# Fitting a nanobody to the plasmid maintenance system killer protein

A proline set in a loop between two glycines was the most distinctive residue of the site on the target, a bacterial plasmid maintenance system killer protein. The binder was a nanobody. Every structure and binding effect described here was a computational prediction, not a measurement.

Target sequence: MSAPPFELLFTTEAEKVIVDLRSQQQFASKFKKVRKALRLLEQEGPRHPGSHSHDDKSVPGPEGATLWESYVENRTPSAWRIWWIYGPGEGQLTIVTIGPHP

Starting nanobody: QVQLQESGGGLVQAGGSLRLSCAASGSIDNFIYMGWYRQAPGKQRELVAAIMRNGRKTYANSVKGRFTISRDNAANTVYLQMNSLKPEDTAVYYCNVALAKPGGRPAQYWGQGTQVTVSS

Predicted structure:
Amino acid sequence: MSAPPFELLFTTEAEKVIVDLRSQQQFASKFKKVRKALRLLEQEGPRHPGSHSHDDKSVPGPEGATLWESYVENRTPSAWRIWWIYGPGEGQLTIVTIGPHP
Amino acid sequence: QVQLQESGGGLVQAGGSLRLSCAASGSIDNFIYMGWYRQAPGKQRELVAAIMRNGRKTYANSVKGRFTISRDNAANTVYLQMNSLKPEDTAVYYCNVALAKPGGRPAQYWGQGTQVTVSS
């Protein structure tokens, strides 16, 4: 069982979201929240209560990497989340995408 | 559907080298990572090495400095160069691809495995 700190790996999609948020003044507050949420995952781990992590059973995959989501902001239906999976290695989390819940 | 085919396994003396290859059929344009896992008898499957689409690599501590993962984008192939092999590297080596599918949920695909045996 891995313990923090975790190494965060990013998909190209997740990197693009972060770059877009950082580059646009209108998203400065959201960018800060995303950075804080990512730091919490990295430094304290996904089981820290502040991340509100849970598995996303709404879209099951055929050969099932469990998709997890953690909240970026207050838990509302449209609140932004970070979607991530454990791996590929021990002590690693791969950030799949970041954004509002559809 | 993605199919993965490993090759390059075999029997080798300790201190020797092998190069594993994994060719993917089908589209992997949206892969999250490709990599190699291994499983020795009675042990859990463990990551050996992985490469992200942007070229970032990660390795198990037990193989750092000895193994090198690389990728040929044009041929949809990932390689594992294994140098300075030790008996504890003996295992079945599996190729793995994690894909981001439409709808956002990842899926994983595995090869059939190739045996690597390192004799003392």

Residues were numbered sequentially along each chain, without an antibody numbering scheme. That proline, target Pro88, initially lay against binder Tyr33, Leu47 and Ala50, while binder Tyr37 hydrogen-bonded to its backbone. The binder loops CDR2 and CDR3 reached the target around Leu9 and Leu67, respectively. Each variant was made from, and compared with, the template, meaning the best design so far.

## Glutamine 108 to tyrosine

The calculation strongly favored mutating glutamine 108 to tyrosine in CDR3, and this variant became the template. The glutamine had only grazed target Glu63 and Ala65, whereas the tyrosine packed against Ala65. Binder Ile32 also gained target Ile85, although binder Arg105 lost target Val59. Better nonpolar packing probably accounted for the gain.

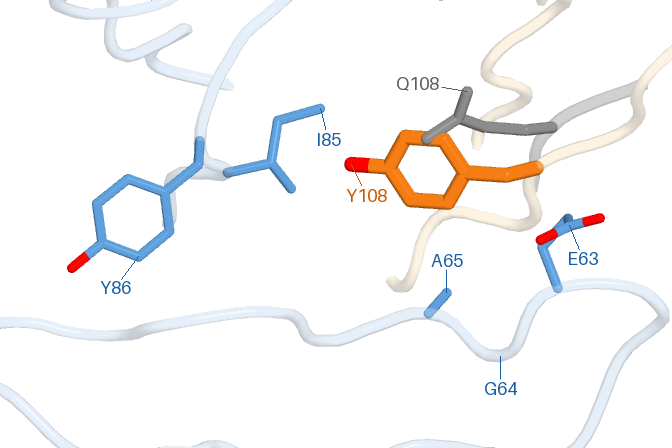
Glutamine 108 to tyrosine near target Glu63, Ala65 and Ile85, with the old side chain gray, the new one orange and target residues blue. Each close-up shows one of several predicted models, with close polar atoms joined by dashes; the discussion ignores those that don't recur across predictions.

## Tyrosine 33 to methionine and methionine 52 to leucine

Tyrosine 33 to methionine in CDR1, together with methionine 52 to leucine in CDR2, was strongly disfavored. Tyr33 had rested on target Gly87 and Pro88, and Met52 on target Leu9. The variant could not be placed reliably on the target, and neither mutation could be blamed individually.

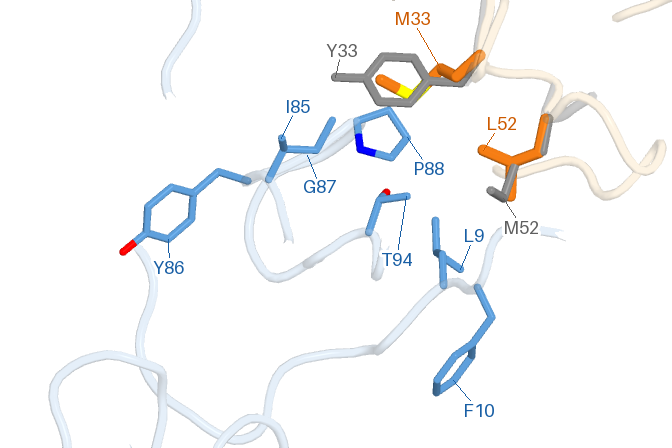
Tyrosine 33 to methionine and methionine 52 to leucine, overlaid on the template's pose near target Leu9, Gly87 and Pro88.

## Proline 106 to alanine

The calculation was indifferent to proline 106 to alanine in CDR3, so the template stayed. The proline had packed on target Leu67 and Ile85, while the alanine met Ala65. Binder Ile32 gained target Thr94 and Val96, and binder Tyr33 bonded to the backbone of target Tyr86. Gains and losses apparently balanced.

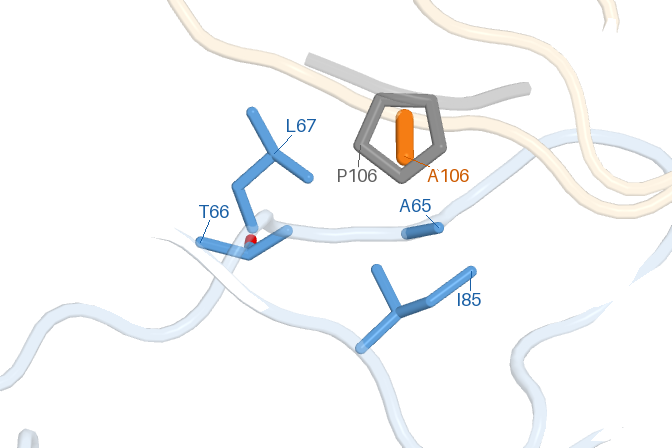
Proline 106 to alanine near target Ala65, Leu67 and Ile85.

## Tyrosine 33 to asparagine and tyrosine 108 to tryptophan

Combining tyrosine 33 to asparagine with tyrosine 108 to tryptophan was heavily disfavored. The tyrosines had covered target Gly87 and Pro88, and Ala65, respectively, and without them no dependable pose emerged. Losing the ring at 33, enlarging the one at 108, or both could have been responsible.

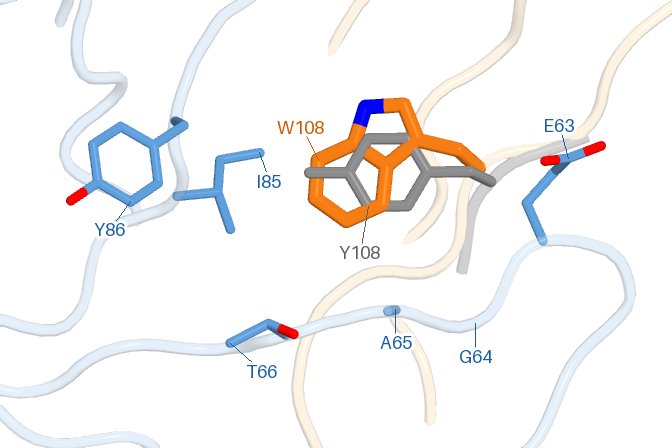
Tyrosine 108 to tryptophan, overlaid on the template's pose near target Ala65, Ile85 and Tyr86.

## Threonine 58 to histidine

Threonine 58 to histidine in CDR2 was disfavored by the calculation. The threonine had hydrogen-bonded to target Gln92, whereas the histidine leaned on target Leu9. The new packing seemingly did not repay the loss of a well-placed hydroxyl.

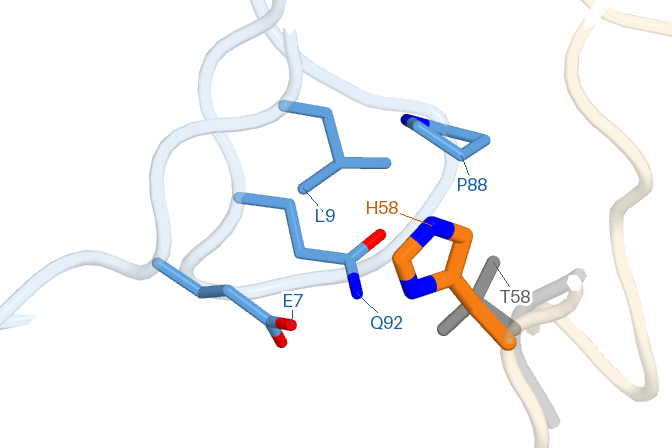
Threonine 58 to histidine near target Leu9 and Gln92.

## Isoleucine 32 to aspartate

The calculation disfavored isoleucine 32 to aspartate in CDR1. The isoleucine had packed on target Ile85, but the aspartate lay against Thr11 and the binder shifted. Despite new contacts elsewhere, binder Tyr33 and Tyr37 lost their packing and hydrogen bond with target Pro88. A carboxylate, which is costly to strip of water, probably suited the nonpolar patch poorly.

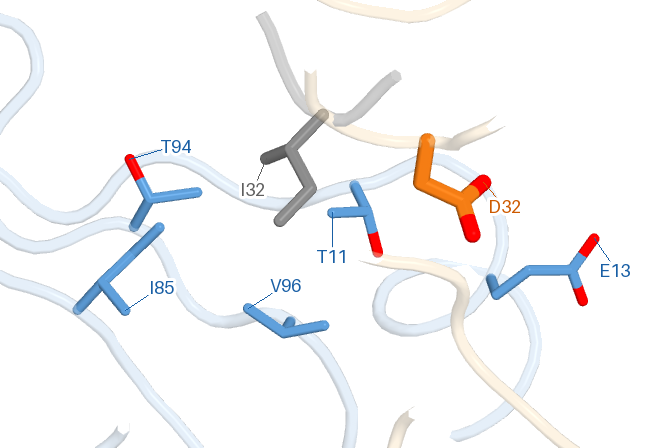
Isoleucine 32 to aspartate near target Thr11, Ile85 and Val96.

## Glycine 104 to arginine and proline 106 to alanine

Glycine 104 to arginine with proline 106 to alanine, both in CDR3, was favored, and the template took on both. Ala106 packed along target Ala65, Thr66 and Leu67, and binder Ile32 gained target Thr11, Thr94 and Val96. Since the alanine alone had been neutral, the arginine appeared to contribute, alone or through the pairing. Its contacts did not explain how: like the glycine, it merely brushed target Leu67.

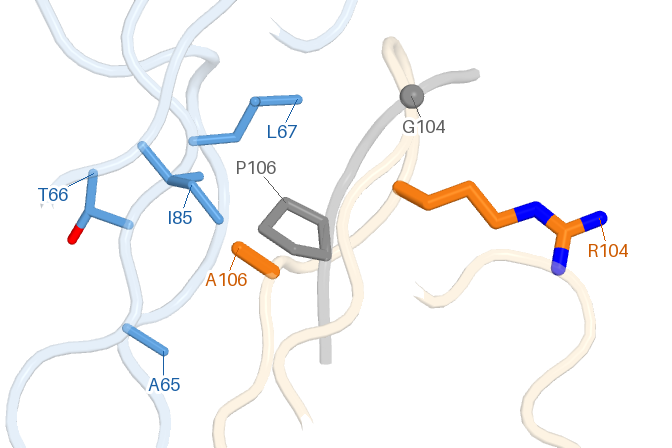
Glycine 104 to arginine and proline 106 to alanine near target Ala65, Thr66 and Leu67.

## Alanine 50 to tryptophan

Alanine 50 to tryptophan in CDR2 was strongly disfavored. The tryptophan kept the alanine's contact with target Pro88 and added Leu9. However, binder Tyr37 stopped packing on Pro88, and binder Thr58 lost its bond to target Gln92. The bulky ring likely crowded its neighbors away from their partners.

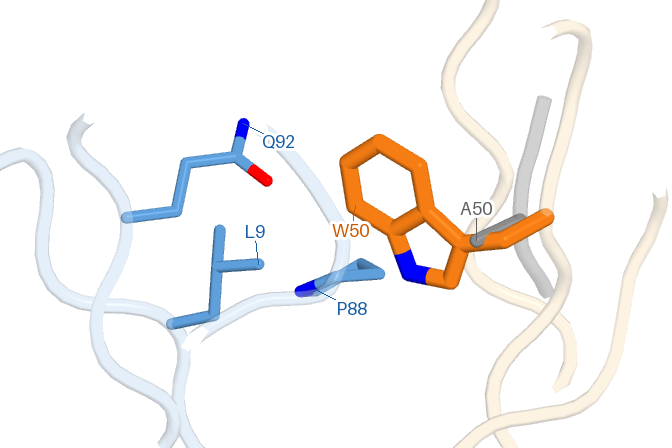
Alanine 50 to tryptophan near target Leu9, Pro88 and Gln92.

## Asparagine 54 to threonine

With asparagine 54 to threonine in CDR2, the variant was disfavored. A hydrogen bond to target Thr12 gave way to simple packing, and binder Met52 traded target Thr11 for Thr94. Threonine's hydroxyl sits closer to the backbone and perhaps could not reach as the amide had.

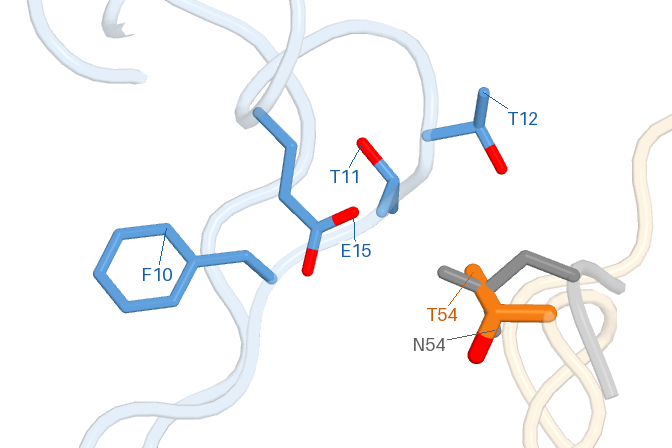
Asparagine 54 to threonine near target Thr11, Thr12 and Glu15.

## Asparagine 54 to leucine

The calculation strongly disfavored asparagine 54 to leucine. The bond to target Thr12 disappeared, and the leucine scarcely reached target Phe10 and Thr12. Leucine resembles asparagine in size but has a wholly nonpolar side chain, so both variants at this position pointed to a need for the amide's hydrogen bonding.

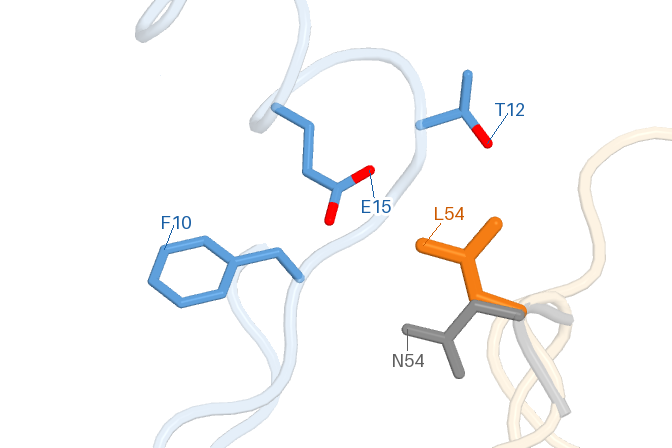
Asparagine 54 to leucine near target Phe10, Thr12 and Glu15, with the template overlaid on the variant's pose.

## Tyrosine 33 to leucine

Changing tyrosine 33 to leucine was disfavored. The tyrosine had spanned target Ile85, Gly87 and Pro88 and bonded to the Tyr86 backbone, while the leucine retained only Pro88. Binder Ile32 and Tyr37 also lost packing. Hydrophobicity alone apparently could not replace a broad ring with a polar tip.

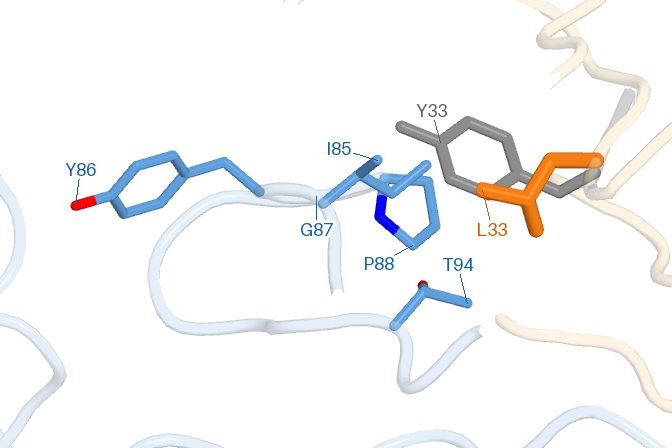
Tyrosine 33 to leucine near target Ile85, Tyr86, Gly87 and Pro88.

## Arginine 53 to asparagine

Arginine 53 to asparagine in CDR2 was favored by the calculation and carried forward. The arginine had found no lasting partner. The asparagine packed on target Thr11 and hydrogen-bonded to both the backbone and side chain of Thr12, suggesting that a short amide matched this polar spot. Binder Tyr33 lost its bond to target Tyr86, but it and binder Met52 gained target Thr94.

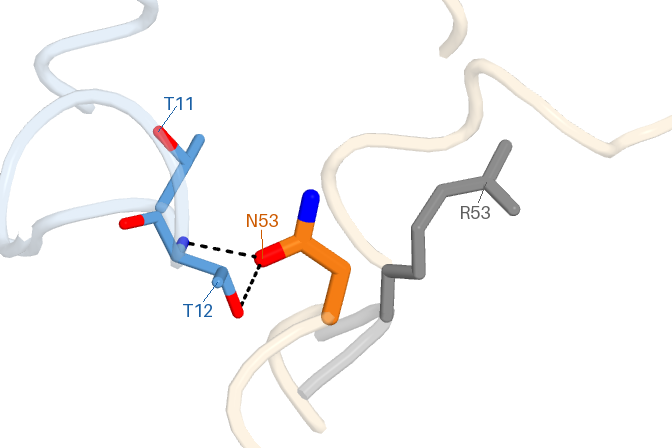
Arginine 53 to asparagine near target Thr11 and Thr12.

## Tyrosine 33 to aspartate

Mutating tyrosine 33 to aspartate was heavily disfavored. Packing on target Ile85, Gly87, Pro88 and Thr94 was replaced by glancing contact with Thr11 and Thr12. The binder moved, and its Ala100 and Pro102 left target Val96 and Trp83. A short, charged side chain presumably could not cover this largely nonpolar surface.

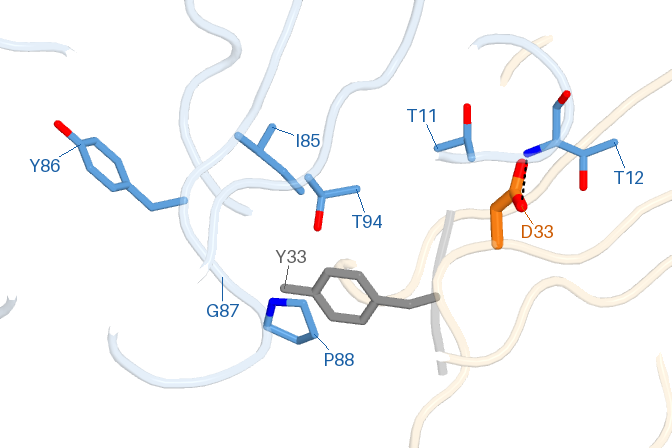
Tyrosine 33 to aspartate near target Thr11, Thr12, Ile85 and Pro88.

## Arginine 104 to glutamine

Arginine 104 to glutamine was neither favored nor disfavored, and the arginine remained. It had made no persistent contact in this template, and the glutamine only skimmed target Lys57. A positive charge here therefore seemed unnecessary.

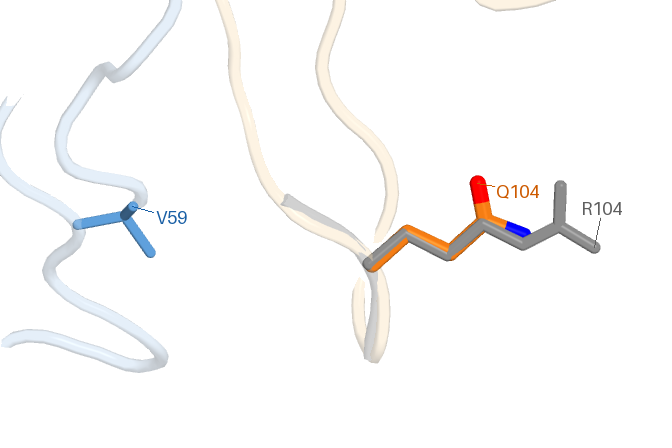
Arginine 104 to glutamine near target Val59.

## Tyrosine 108 to isoleucine

Tyrosine 108 to isoleucine made no clear difference to the calculation and was not adopted. The tyrosine had packed on target Ala65 and Ile85 and bonded to the Tyr86 backbone, while the isoleucine kept only Ala65. Nonpolar packing, which glutamine had failed to supply, seemed to matter more than the ring or hydroxyl.

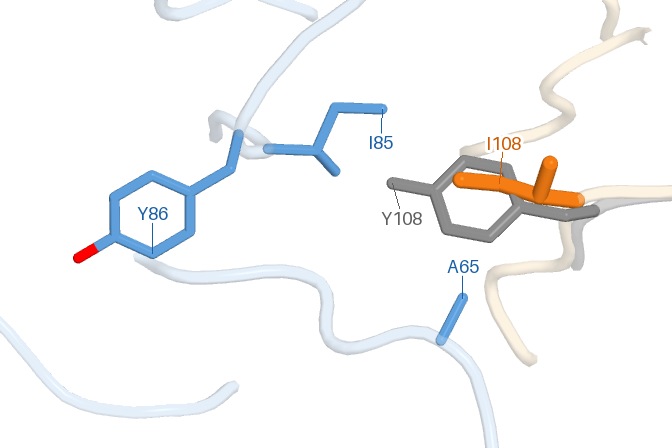
Tyrosine 108 to isoleucine near target Ala65, Ile85 and Tyr86.

## Glycine 103 to asparagine

The calculation favored glycine 103 to asparagine in CDR3, and it entered the template. The glycine had grazed target Asp56, and the asparagine held no stable contact, so direct interactions did not explain the gain. The pose shifted: binder Met52 reached target Pro88, binder Asn54 met target Glu15, and binder Lys101 bonded to the backbone of target Pro62. Losses included the salt bridge from binder Arg56 to target Glu15. Replacing a flexible glycine may have reshaped the loop.

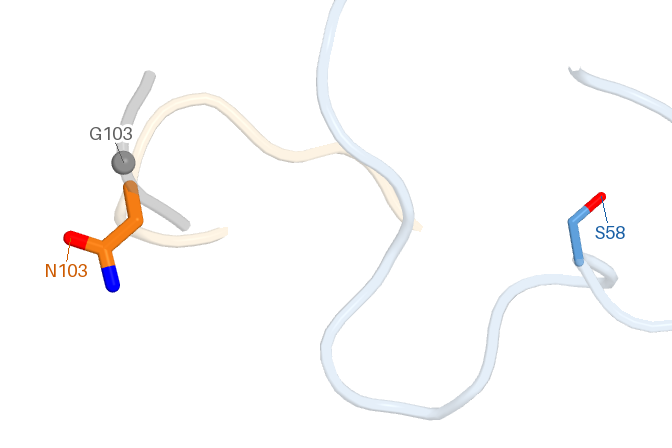
Glycine 103 to asparagine near target Ser58.

## Asparagine 53 to histidine

Asparagine 53 to histidine was disfavored. The packing on target Thr11 and the hydrogen bonds to Thr12 vanished, leaving only a faint touch on Thr12. Neighboring binder Met52 and Asn54 lost packing too. Like the original arginine, histidine was probably too large to bond as the compact amide had.

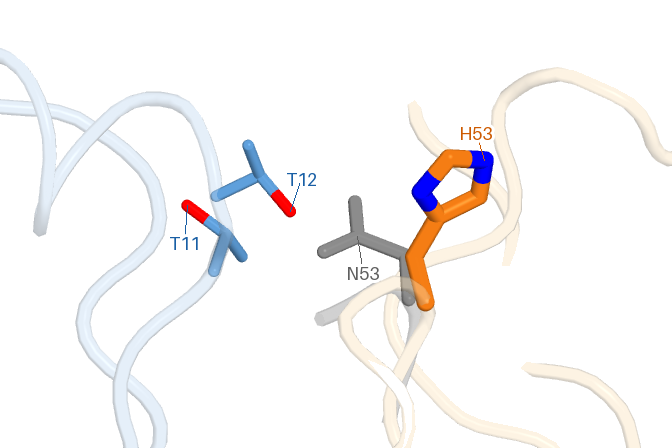
Asparagine 53 to histidine near target Thr11 and Thr12.

## Arginine 105 to methionine and alanine 106 to arginine

The pairing of arginine 105 to methionine and alanine 106 to arginine in CDR3 was disfavored. Arg105 had hydrogen-bonded to target Thr66 and the backbone of Glu63 and Gly64, whereas the methionine only packed on target Val59. Arg106 kept the alanine's backbone bond to target Ala65 and added packing, but binder Lys101 left target Pro62 and Glu63. The lost polar network was a plausible cause, though neither mutation was tested alone.

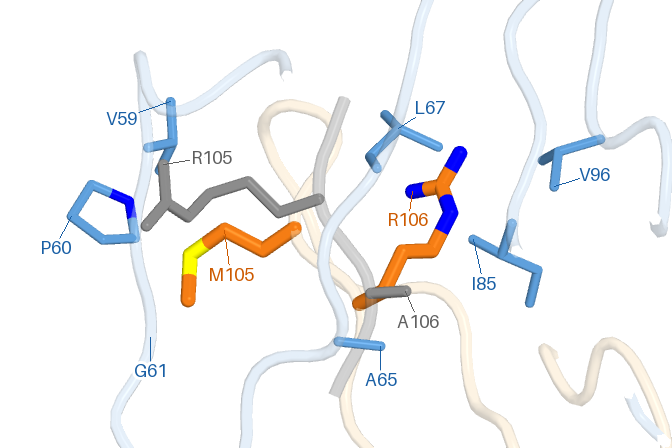
Arginine 105 to methionine and alanine 106 to arginine near target Val59, Ala65 and Leu67.

## The resulting design

The best design carried arginine 53 to asparagine, glycine 103 to asparagine, glycine 104 to arginine, proline 106 to alanine and glutamine 108 to tyrosine. The calculation strongly favored it over the start and modelled its interface with confidence.

Final nanobody: QVQLQESGGGLVQAGGSLRLSCAASGSIDNFIYMGWYRQAPGKQRELVAAIMNNGRKTYANSVKGRFTISRDNAANTVYLQMNSLKPEDTAVYYCNVALAKPNRRAAYYWGQGTQVTVSS

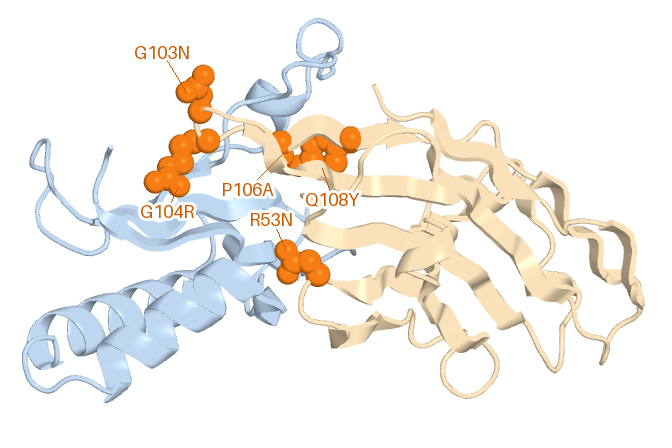
The final complex, with the target pale blue, the binder pale orange and side chains that differ from the start as orange spheres.

## What the predictions favored on this target

The predictions favored enclosing target Pro88 with binder Tyr33, Tyr37, Leu47, Met52 and a small residue at 50. Every variant lacking Tyr33 was disfavored. Nearby, target Ile85, Val96 and Ala65 suited nonpolar packing, from isoleucine at binder position 32 and tyrosine or isoleucine at 108.

The polar margin called for compact hydrogen-bonding side chains: asparagines at binder positions 53 and 54 facing target Phe10 through Glu15, and threonine at 58 facing target Gln92. Binder Lys101, Arg104, Arg105 and Ala106 engaged the target loop from Pro62 to Leu67, largely through its backbone. Asparagine was preferred to glycine at 103, and 104 tolerated glutamine.

The changes to avoid were a negative charge at 32 or 33, a bulky ring at 50, histidine at 53 or 58, and loss of the amide at 54.